# Design review: a minibinder against a DUF3060 domain-containing protein

The target was the DUF3060 domain-containing protein of Glutamicibacter protophormiae.

Target sequence: MTPLPKDPTSTEGSLGSVPKKTNDDSFQLGFEKILEHAQKKKCSQDTEISEDGQILLLVGNCKEISISGTGNMIVADNARSVEISGAGNIVAVKSVRQVDVSGIGNVVAWRSSDTRSTDSGQSNSLGRHALDGVELAF

Starting binder sequence: MSARFYRETLRRFLAADSRGRLRVIREFFREAGDEETGRRFLRAARRNPFTAAMGFINYVRLFEKEARQ

Modelled complex:
Amino acid sequence: MTPLPKDPTSTEGSLGSVPKKTNDDSFQLGFEKILEHAQKKKCSQDTEISEDGQILLLVGNCKEISISGTGNMIVADNARSVEISGAGNIVAVKSVRQVDVSGIGNVVAWRSSDTRSTDSGQSNSLGRHALDGVELAF
Amino acid sequence: MSARFYRETLRRFLAADSRGRLRVIREFFREAGDEETGRRFLRAARRNPFTAAMGFINYVRLFEKEARQ
């Protein structure tokens, strides 16, 4: 009914000095906001997150991260792969080689430029810019 | 479901108190025919109302965005 807010990006350009920079500003802000509330969990070779409603920092160089839970917020520095079959998760990984999402309504963001991703689910948002539209109001 | 439905859901959710938010989540997934995901979001809310709220908001926004295409 009510249309989405239509703040033109040209206004953003008129503001010039406002950060309309690389996605790293949005990624970094989102990453840090989640991190401020996260509990630490040490990576294993196959880290599985099947619970719901957790806010986690996965510590170390993760190999495989599998998320089957709902409504989790996950941050990590490094992973080889991330698989998400759950719903409504928000995930940010600085460096990841592969991201596969078969779930629903997930947001997965990364900073690394050589990441491969596959989305076989529904209504997911994947990419280096996936946090740009995400509200993280703690 | 229509983009209007998703947008109204978000409006009601953002305006509601904590009990009202649980009700919005439950009603949304009942209307969507996905009560299993609804139960999981409600379980997330019992563990952490904040992350459940953020997850639900973004979940609905992704569906709204898709419906407007």
């Amino acid at each position: 009914m009510t249309p989405l807010p239509k703040d033109p990006t040209s206004t953003e350009g008129s503001l010039g000095s406002v950060p309309k920079k690389t996605n790293d500003d949005s990624f970094q802000l989102g990453f840090e906001k989640i991190l401020e509330h996260a509990q630490k969990k040490k990576c294993s070779q196959d880290t599985e997150i099947s619970e719901d409603g957790q806010i986690l920092l996965l510590v170390g160089n993760c190999k495989e991260i599998s998320i089957s839970g709902t409504g989790n917020m996950i941050v990590a520095d490094n992973a080889r792969s991330v698989e998400i079959s759950g719903a409504g998760n928000i995930v940010a990984v600085k460096s990841v080689r592969q991201v596969d999402v078969s779930g629903i309504g997930n947001v997965v963001a990364w900073r690394s430029s050589d990441t491969r991703s596959t989305d076989s689910g529904q209504s997911n948002s994947l990419g280096r810019h996936a946090l740009d539209g995400v509200e993280l109001a703690f | 479901m229509s983009a209007r439905f998703y947008r109204e859901t978000l409006r009601r959710f953002l305006a509601a108190d904590s009990r009202g938010r649980l009700r919005v989540i439950r009603e949304f997934f009942r209307e969507a025919g996905d009560e299993e995901t609804g139960r999981r979001f409600l379980r997330a809310a019992r563990r952490n109302p904040f992350t459940a709220a953020m997850g639900f908001i973004n979940y609905v926004r992704l569906f709204e965005k898709e419906a407007r295409q």

All structures and outcomes reported here were computed predictions, not measurements.

## 1. R43K/A44L

In binder helix 3, R43 formed a salt bridge with target D52, and A44 rested against the same aspartate. The modeled complex suggested much looser binding than for the starting design. The variant could not be placed reliably on the target. Leucine may have fitted poorly, or lysine may have weakened the salt bridge, but the two effects were not separated.

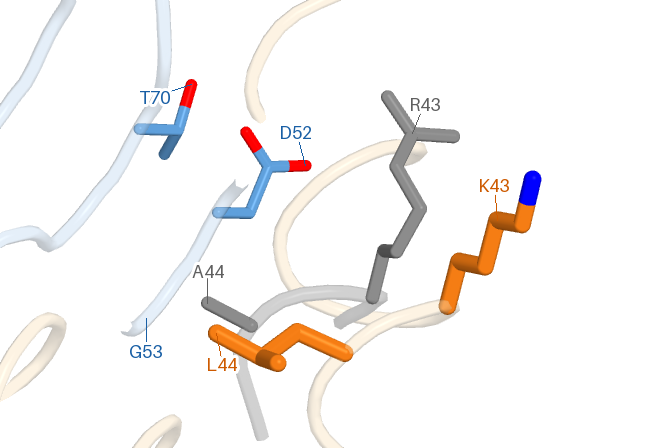
R43K/A44L near target D52, G53 and T70, with old side chains in gray, new ones in orange and target residues in blue. Throughout, dashed lines are the polar contacts of just the one model drawn; a bond that most other predictions lack is treated as absent in the text.

## 2. F41E/R47Y/E64K

Binder F41 lay against target T70, while binder E64 had no steady contact. Binder R47 ran along target G53 and Q54, paired with E51 and hydrogen-bonded to the D52 backbone. Our calculations indicated that the mutations strongly disfavored complex formation. No dependable binding arrangement emerged. Adding an acid and removing a base near target E51 and D52 plausibly spoiled the charge match.

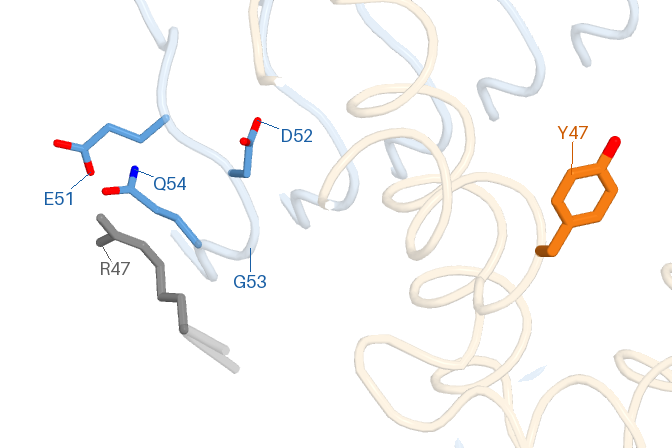
R47Y, overlaid on the earlier design's pose, beside target E51, D52, G53 and Q54.

## 3. R7M/L62K/E64V

Of these binder residues, only L62 in helix 4 steadily touched the target, at G105, S123 and N124. With the three mutations, the predicted complex appeared far less stable than that of the current lead, still the starting design. Its geometry was uncertain. Burying a charge in place of leucine was a likely cost, though L62K was not tested alone.

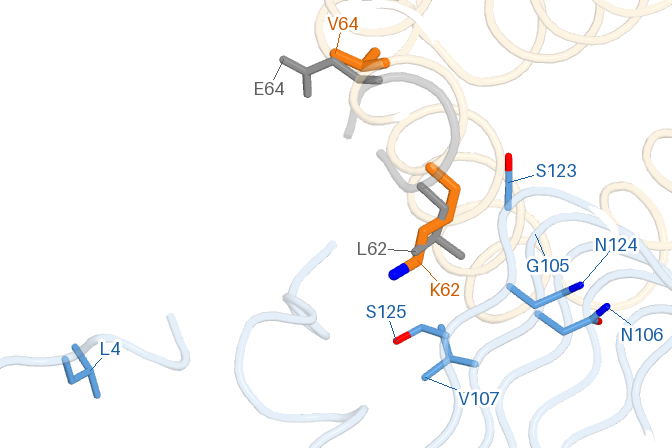
L62K/E64V with nearby target residues, including G105, V107, S123 and N124.

## 4. R4Q

Binder R4, in helix 1, had no lasting contact with the target. In a word, the predicted effect was neutral, and the mutation was not kept. Glutamine found no partner either. Elsewhere, binder M54 gained target A137 and binder F50 lost target M73, with no apparent net effect.

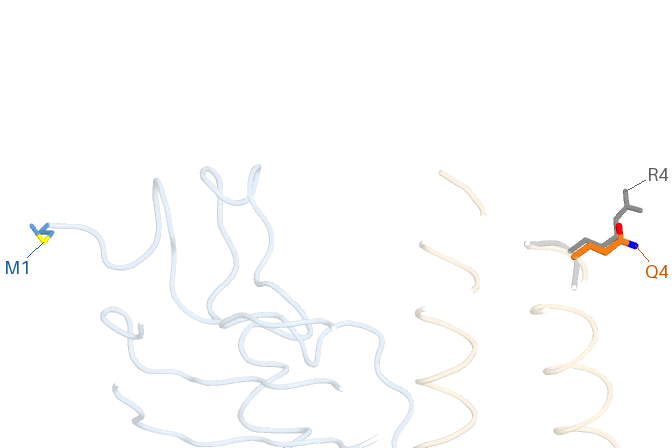
R4Q shown with target M1.

## 5. R43K/A44L/E64T

This variant repeated the two mutations facing target D52 and added one at binder E64, a helix 4 residue without a steady partner. The model suggested much weaker binding than for the current lead. Again the binder found no convincing placement. The shared R43K/A44L pair was the probable cause, and E64T did not rescue it.

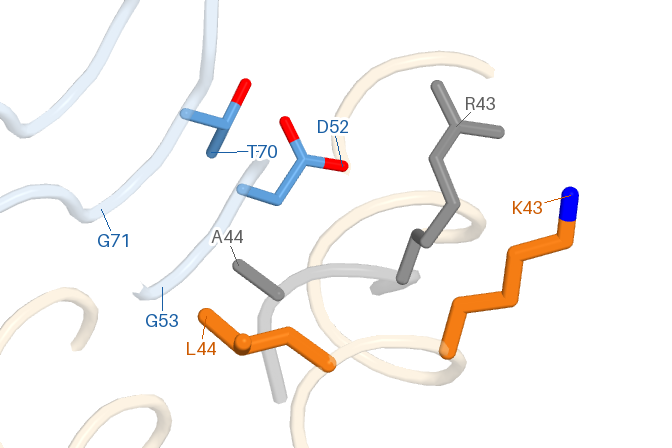
R43K/A44L beside target D52, G53, T70 and G71.

## 6. Y59M

Binder Y59, in helix 4, leaned on target loop residues I104 and G105. Our calculations indicated that methionine strongly favored complex formation, and this variant became the current lead.

M59 kept only the G105 contact. However, binder R40 gained packing against target D52 and a hydrogen bond to the S50 backbone, and binder L62 reached target S125. In this background, a flexible side chain may have let both helices settle more closely.

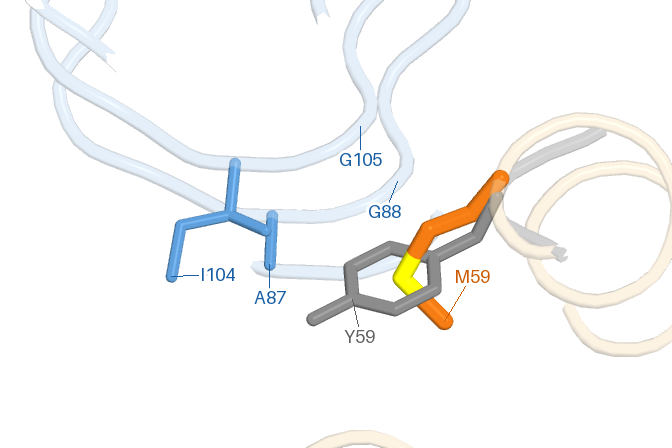
Y59M among target A87, G88, I104 and G105.

## 7. M54I

In the current lead, binder M54 of helix 4 touched target M73, E135 and L136. Carrying M54I, the modeled complex appeared less stable, so the lead stood.

Isoleucine contacted target M73, L136, A137 and F138, and binder F41 gained target G71. Meanwhile, binder R47 stopped packing against target E51, and binder T51 lost its hydrogen bond to the target G71 backbone. The branched side chain seemed to suit the hydrophobic patch while disturbing contacts nearby.

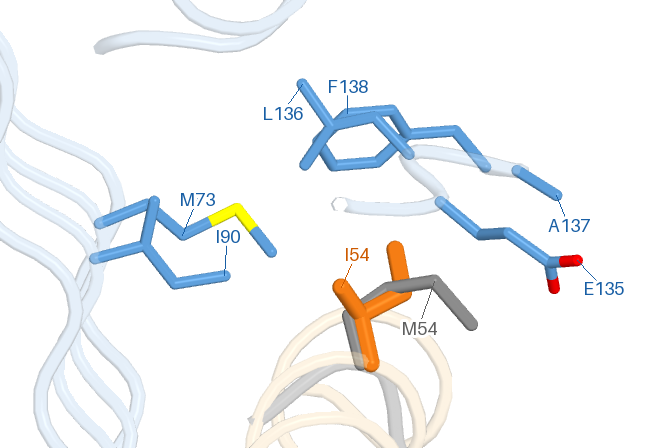
M54I with target M73, I90 and E135 through F138.

## 8. T51V/M59Y

Binder T51, in helix 4, sat against target G53, I55 and M73 and hydrogen-bonded to the G71 backbone. Binder M59 touched target G105. The prediction, in short, was far worse, and neither mutation was adopted.

Valine preserved the packing but had no hydroxyl for the hydrogen bond. Tyrosine regained target I104, while binder L62 lost target S125 and binder E66 lost its bond to the target S123 backbone. Undoing Y59M could have explained much of the drop, so valine could not be blamed alone.

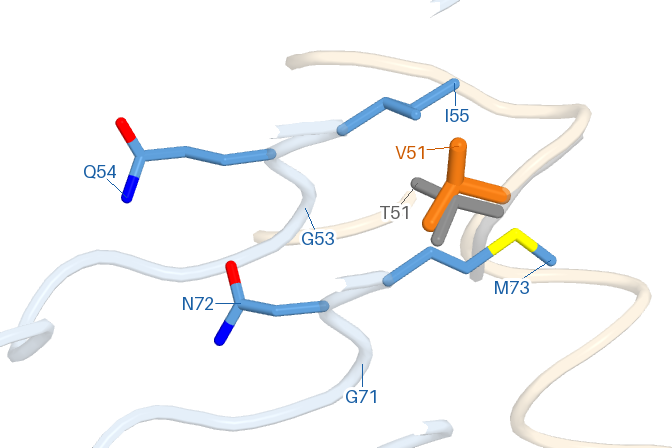
T51V with surrounding target residues, including G53, I55, G71 and M73.

## 9. R47K

Binder R47, in helix 3, spanned target E51 through Q54, with a salt bridge to E51 and a hydrogen bond to the D52 backbone. The modeled complex pointed to much looser binding with lysine, and the current lead was retained. K47 only grazed target D52 and Q54. Positive charge alone apparently could not reproduce the contacts that arginine's broad guanidinium group made in this lead.

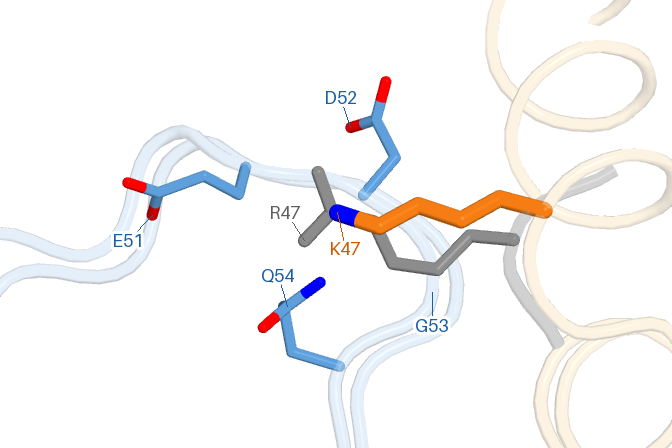
R47K facing target E51, D52, G53 and Q54.

## 10. M54I/G55T/M59Y

All three mutations lay in binder helix 4. M54 touched target M73, E135 and L136, G55 just brushed target G88, and M59 met target G105. Our calculations indicated that the combination favored complex formation, and it became the current lead.

Binder T55 now packed against target G71 and I90, I54 covered target M73 and L136 through F138, and Y59 met target G88, I104 and G105. As in variant 7, binder T51 lost its backbone hydrogen bond and R47 lost some packing. M54I alone had been unfavorable, and tyrosine had trailed methionine, so G55T probably made the difference, perhaps by filling space that glycine left empty. It was not tested alone.

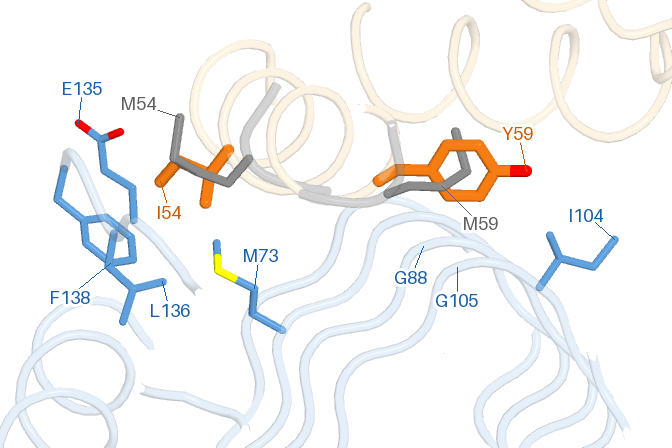
M54I/M59Y with target residues including M73, G88, I104, G105, L136 and F138.

## 11. A44F

Binder A44 touched only target D52. With phenylalanine there, the predicted complex appeared about as stable as the current lead, and alanine stayed. The ring additionally reached target G53, T70 and G71, but binder R40 lost its hydrogen bonds to target S50 and T70, and binder T55 lost target I90. The gains and losses seemed to cancel.

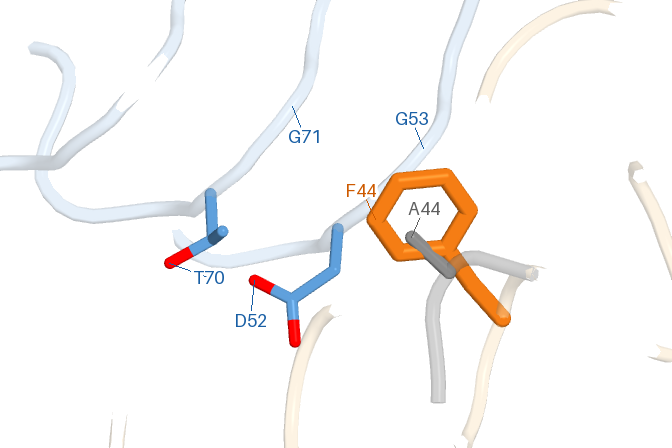
A44F beside target D52, G53, T70 and G71.

## 12. A44H/F63Y

Binder A44 rested on target D52, and binder F63, in helix 4, lay against target I104 and S123. Put briefly, the computed result was far worse. No reliable complex was obtained, so contacts could not explain it. Both mutations put polar groups at nonpolar contact positions, and either might have been costly.

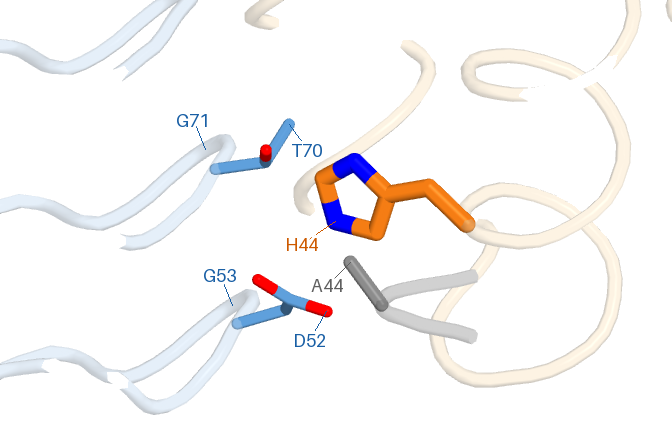
A44H near target D52, G53, T70 and G71.

## 13. R47S

In the current lead, binder R47 retained only its salt bridge with target E51. The model suggested that serine left binding essentially unchanged, and arginine was kept.

S47 made no steady contact, but binder N48 and T55 gained hydrogen bonds to the target backbone at G53 and G71, respectively. These bonds, along with arginine's reduced role in this lead, may explain the contrast with R47K.

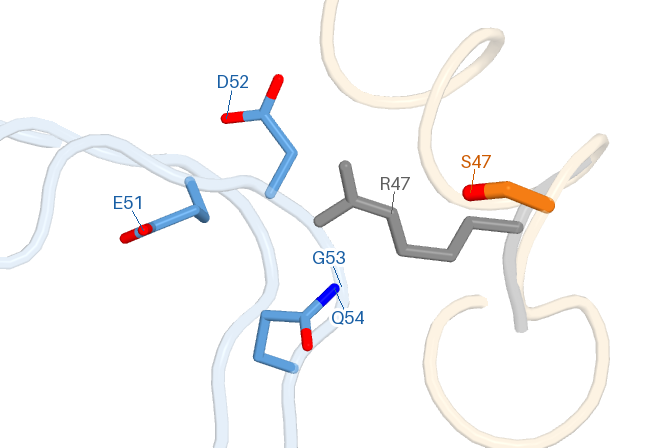
R47S with target E51, D52, G53 and Q54.

## 14. F41K

Binder F41, in helix 3, covered target T70 and G71. By our calculations, lysine strongly disfavored complex formation, leaving the current lead in place. The variant had no well-defined position on the target. A flat, nonpolar ring probably suited this glycine-containing loop better than a flexible, charged chain, and it may also have supported the binder's fold.

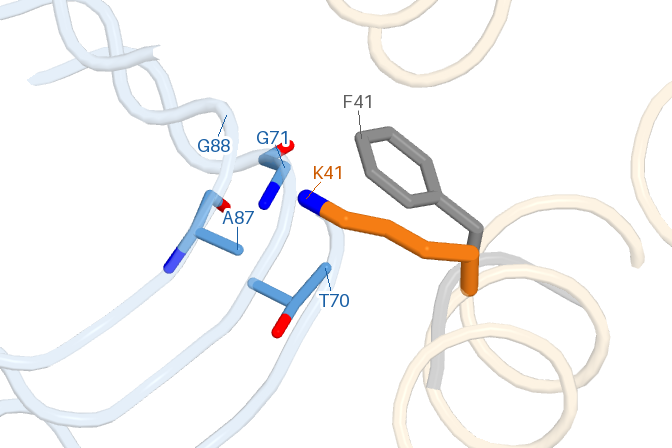
F41K, overlaid on the earlier design's pose, near target T70, G71, A87 and G88.

## 15. L14K/T51V

Binder L14, in helix 1, had no steady contact. Binder T51 touched target G53, I55 and M73. Carrying both mutations, the modeled complex appeared more stable, and this variant became the current lead.

K14 formed a salt bridge with target E135, V51 kept threonine's packing, and binder R47 again lay along target E51, G53 and Q54. Threonine's hydrogen bond had already gone, so valine probably cost little in this largely nonpolar site. The new charge pair may have helped, but the contributions were not separated.

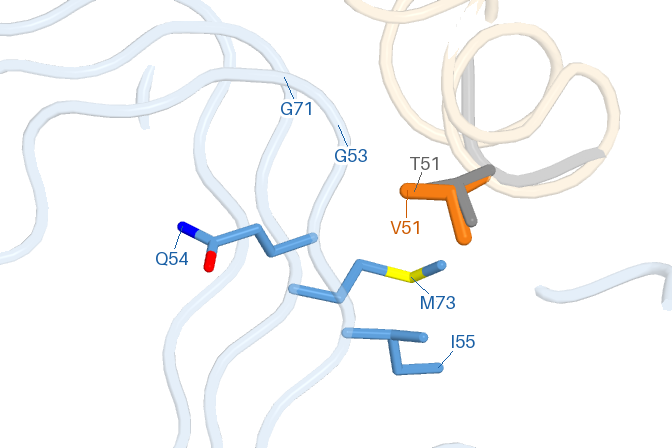
T51V among target G53, Q54, I55, G71 and M73.

## 16. R40Y/R61I

Binder R40, in helix 3, paired with target D52, touched T70 and hydrogen-bonded to the S50 backbone. Binder R61, in helix 4, paired with target E135 and bonded to the G133 backbone. The short verdict from the prediction was far worse. No trustworthy placement remained, plausibly because neither replacement could form a salt bridge at these two acidic sites.

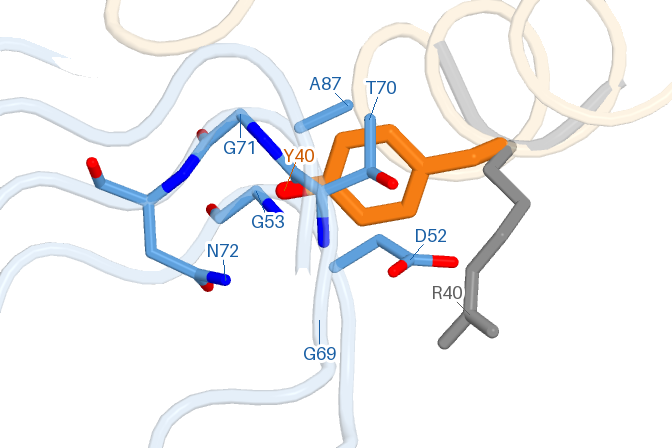
R40Y, overlaid on the earlier design's pose, with target residues including D52, G53, T70 and G71.

## 17. A44H/R47L/E66T

Binder A44 touched target D52, R47 engaged target E51 through Q54, and E66, in helix 4, hydrogen-bonded to target S123. The modeled complex suggested much looser binding than for the current lead.

H44 touched target D52 and G53, and T66 kept the S123 bond. L47 had no steady partner, and binder F41 lost target G71. Losing arginine without the compensating bonds seen with serine was one plausible cause. Histidine, shared with variant 12, was another.

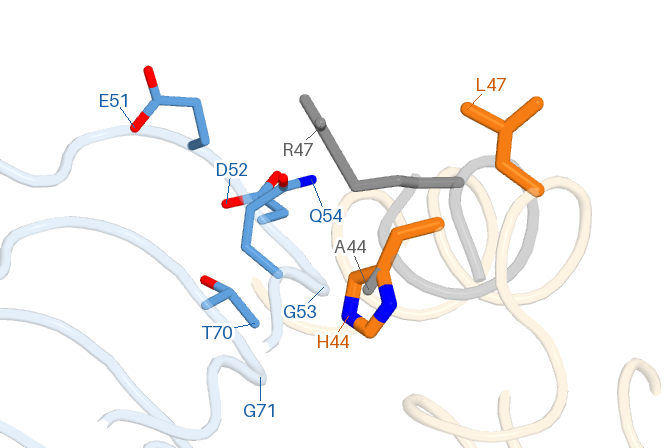
A44H/R47L beside target E51 through Q54, T70 and G71.

## 18. E66R

Binder E66, near the end of helix 4, hydrogen-bonded to target S123. Our calculations indicated that arginine was roughly neutral toward complex formation, and it was not adopted. R66 only skimmed the serine, suggesting that this peripheral bond contributed little.

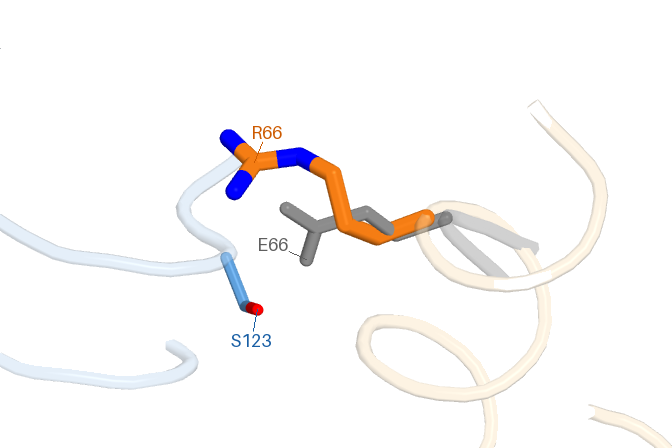
E66R next to target S123.

## 19. R40K/V51A/R61K

Binder R40 engaged target S50, D52 and T70, V51 touched target G53, I55 and M73, and R61 held target G133 and E135. With these mutations, the predicted complex appeared about as stable as the current lead, which was retained.

K61 preserved both interactions, K40 kept only target T70, and A51 lost target M73. New contacts from binder R21 to target F138, and from binder F50 to target H37 and I55, may have offset the losses.

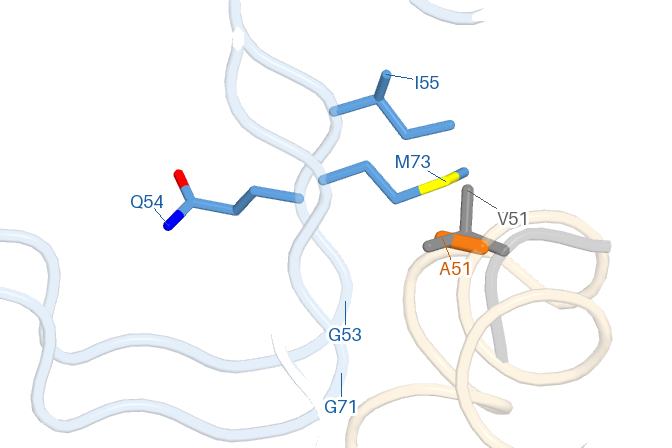
V51A among target G53, Q54, I55, G71 and M73.

## The final design and what the target wants

The best design was variant 15, which differed from the start by L14K/T51V/M54I/G55T, position 59 having returned to tyrosine. It was predicted to bind far better than the starting design, with a confidently modeled interface.

Final binder sequence: MSARFYRETLRRFKAADSRGRLRVIREFFREAGDEETGRRFLRAARRNPFVAAITFINYVRLFEKEARQ

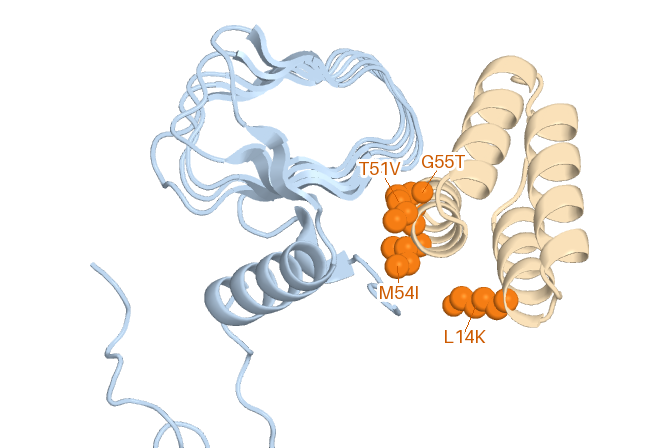
The whole final complex, with the target in pale blue, the binder in pale orange and side chains that differ from the start as orange spheres.

The predictions favored positive side chains at two acidic sites: binder R40, R43 and R47 facing target E51 and D52, and binder K14 and R61 facing target E135. Lysine was tolerated at binder positions 40 and 61 in one combination. Arginine was the safest choice at 47, where lysine was very costly in one lead and serine was neutral in another.

Around these charges, the models favored mostly nonpolar packing: binder F41 on target T70 and G71, V51 and I54 around target M73, and Y59, L62 and F63 around target I104 and G105. Binder I54, T55 and Y59 were best treated as a set, since methionine did much better than tyrosine at 59 when M54 and G55 were present. Alanine sufficed at binder position 44, and the single mutations at 4 and 66 made little difference.

The predictions argued against charge at binder position 41, and probably at 62, and against making both 40 and 61 uncharged. R43K/A44L and A44H also merit caution, although the evidence against them came only from combined mutations.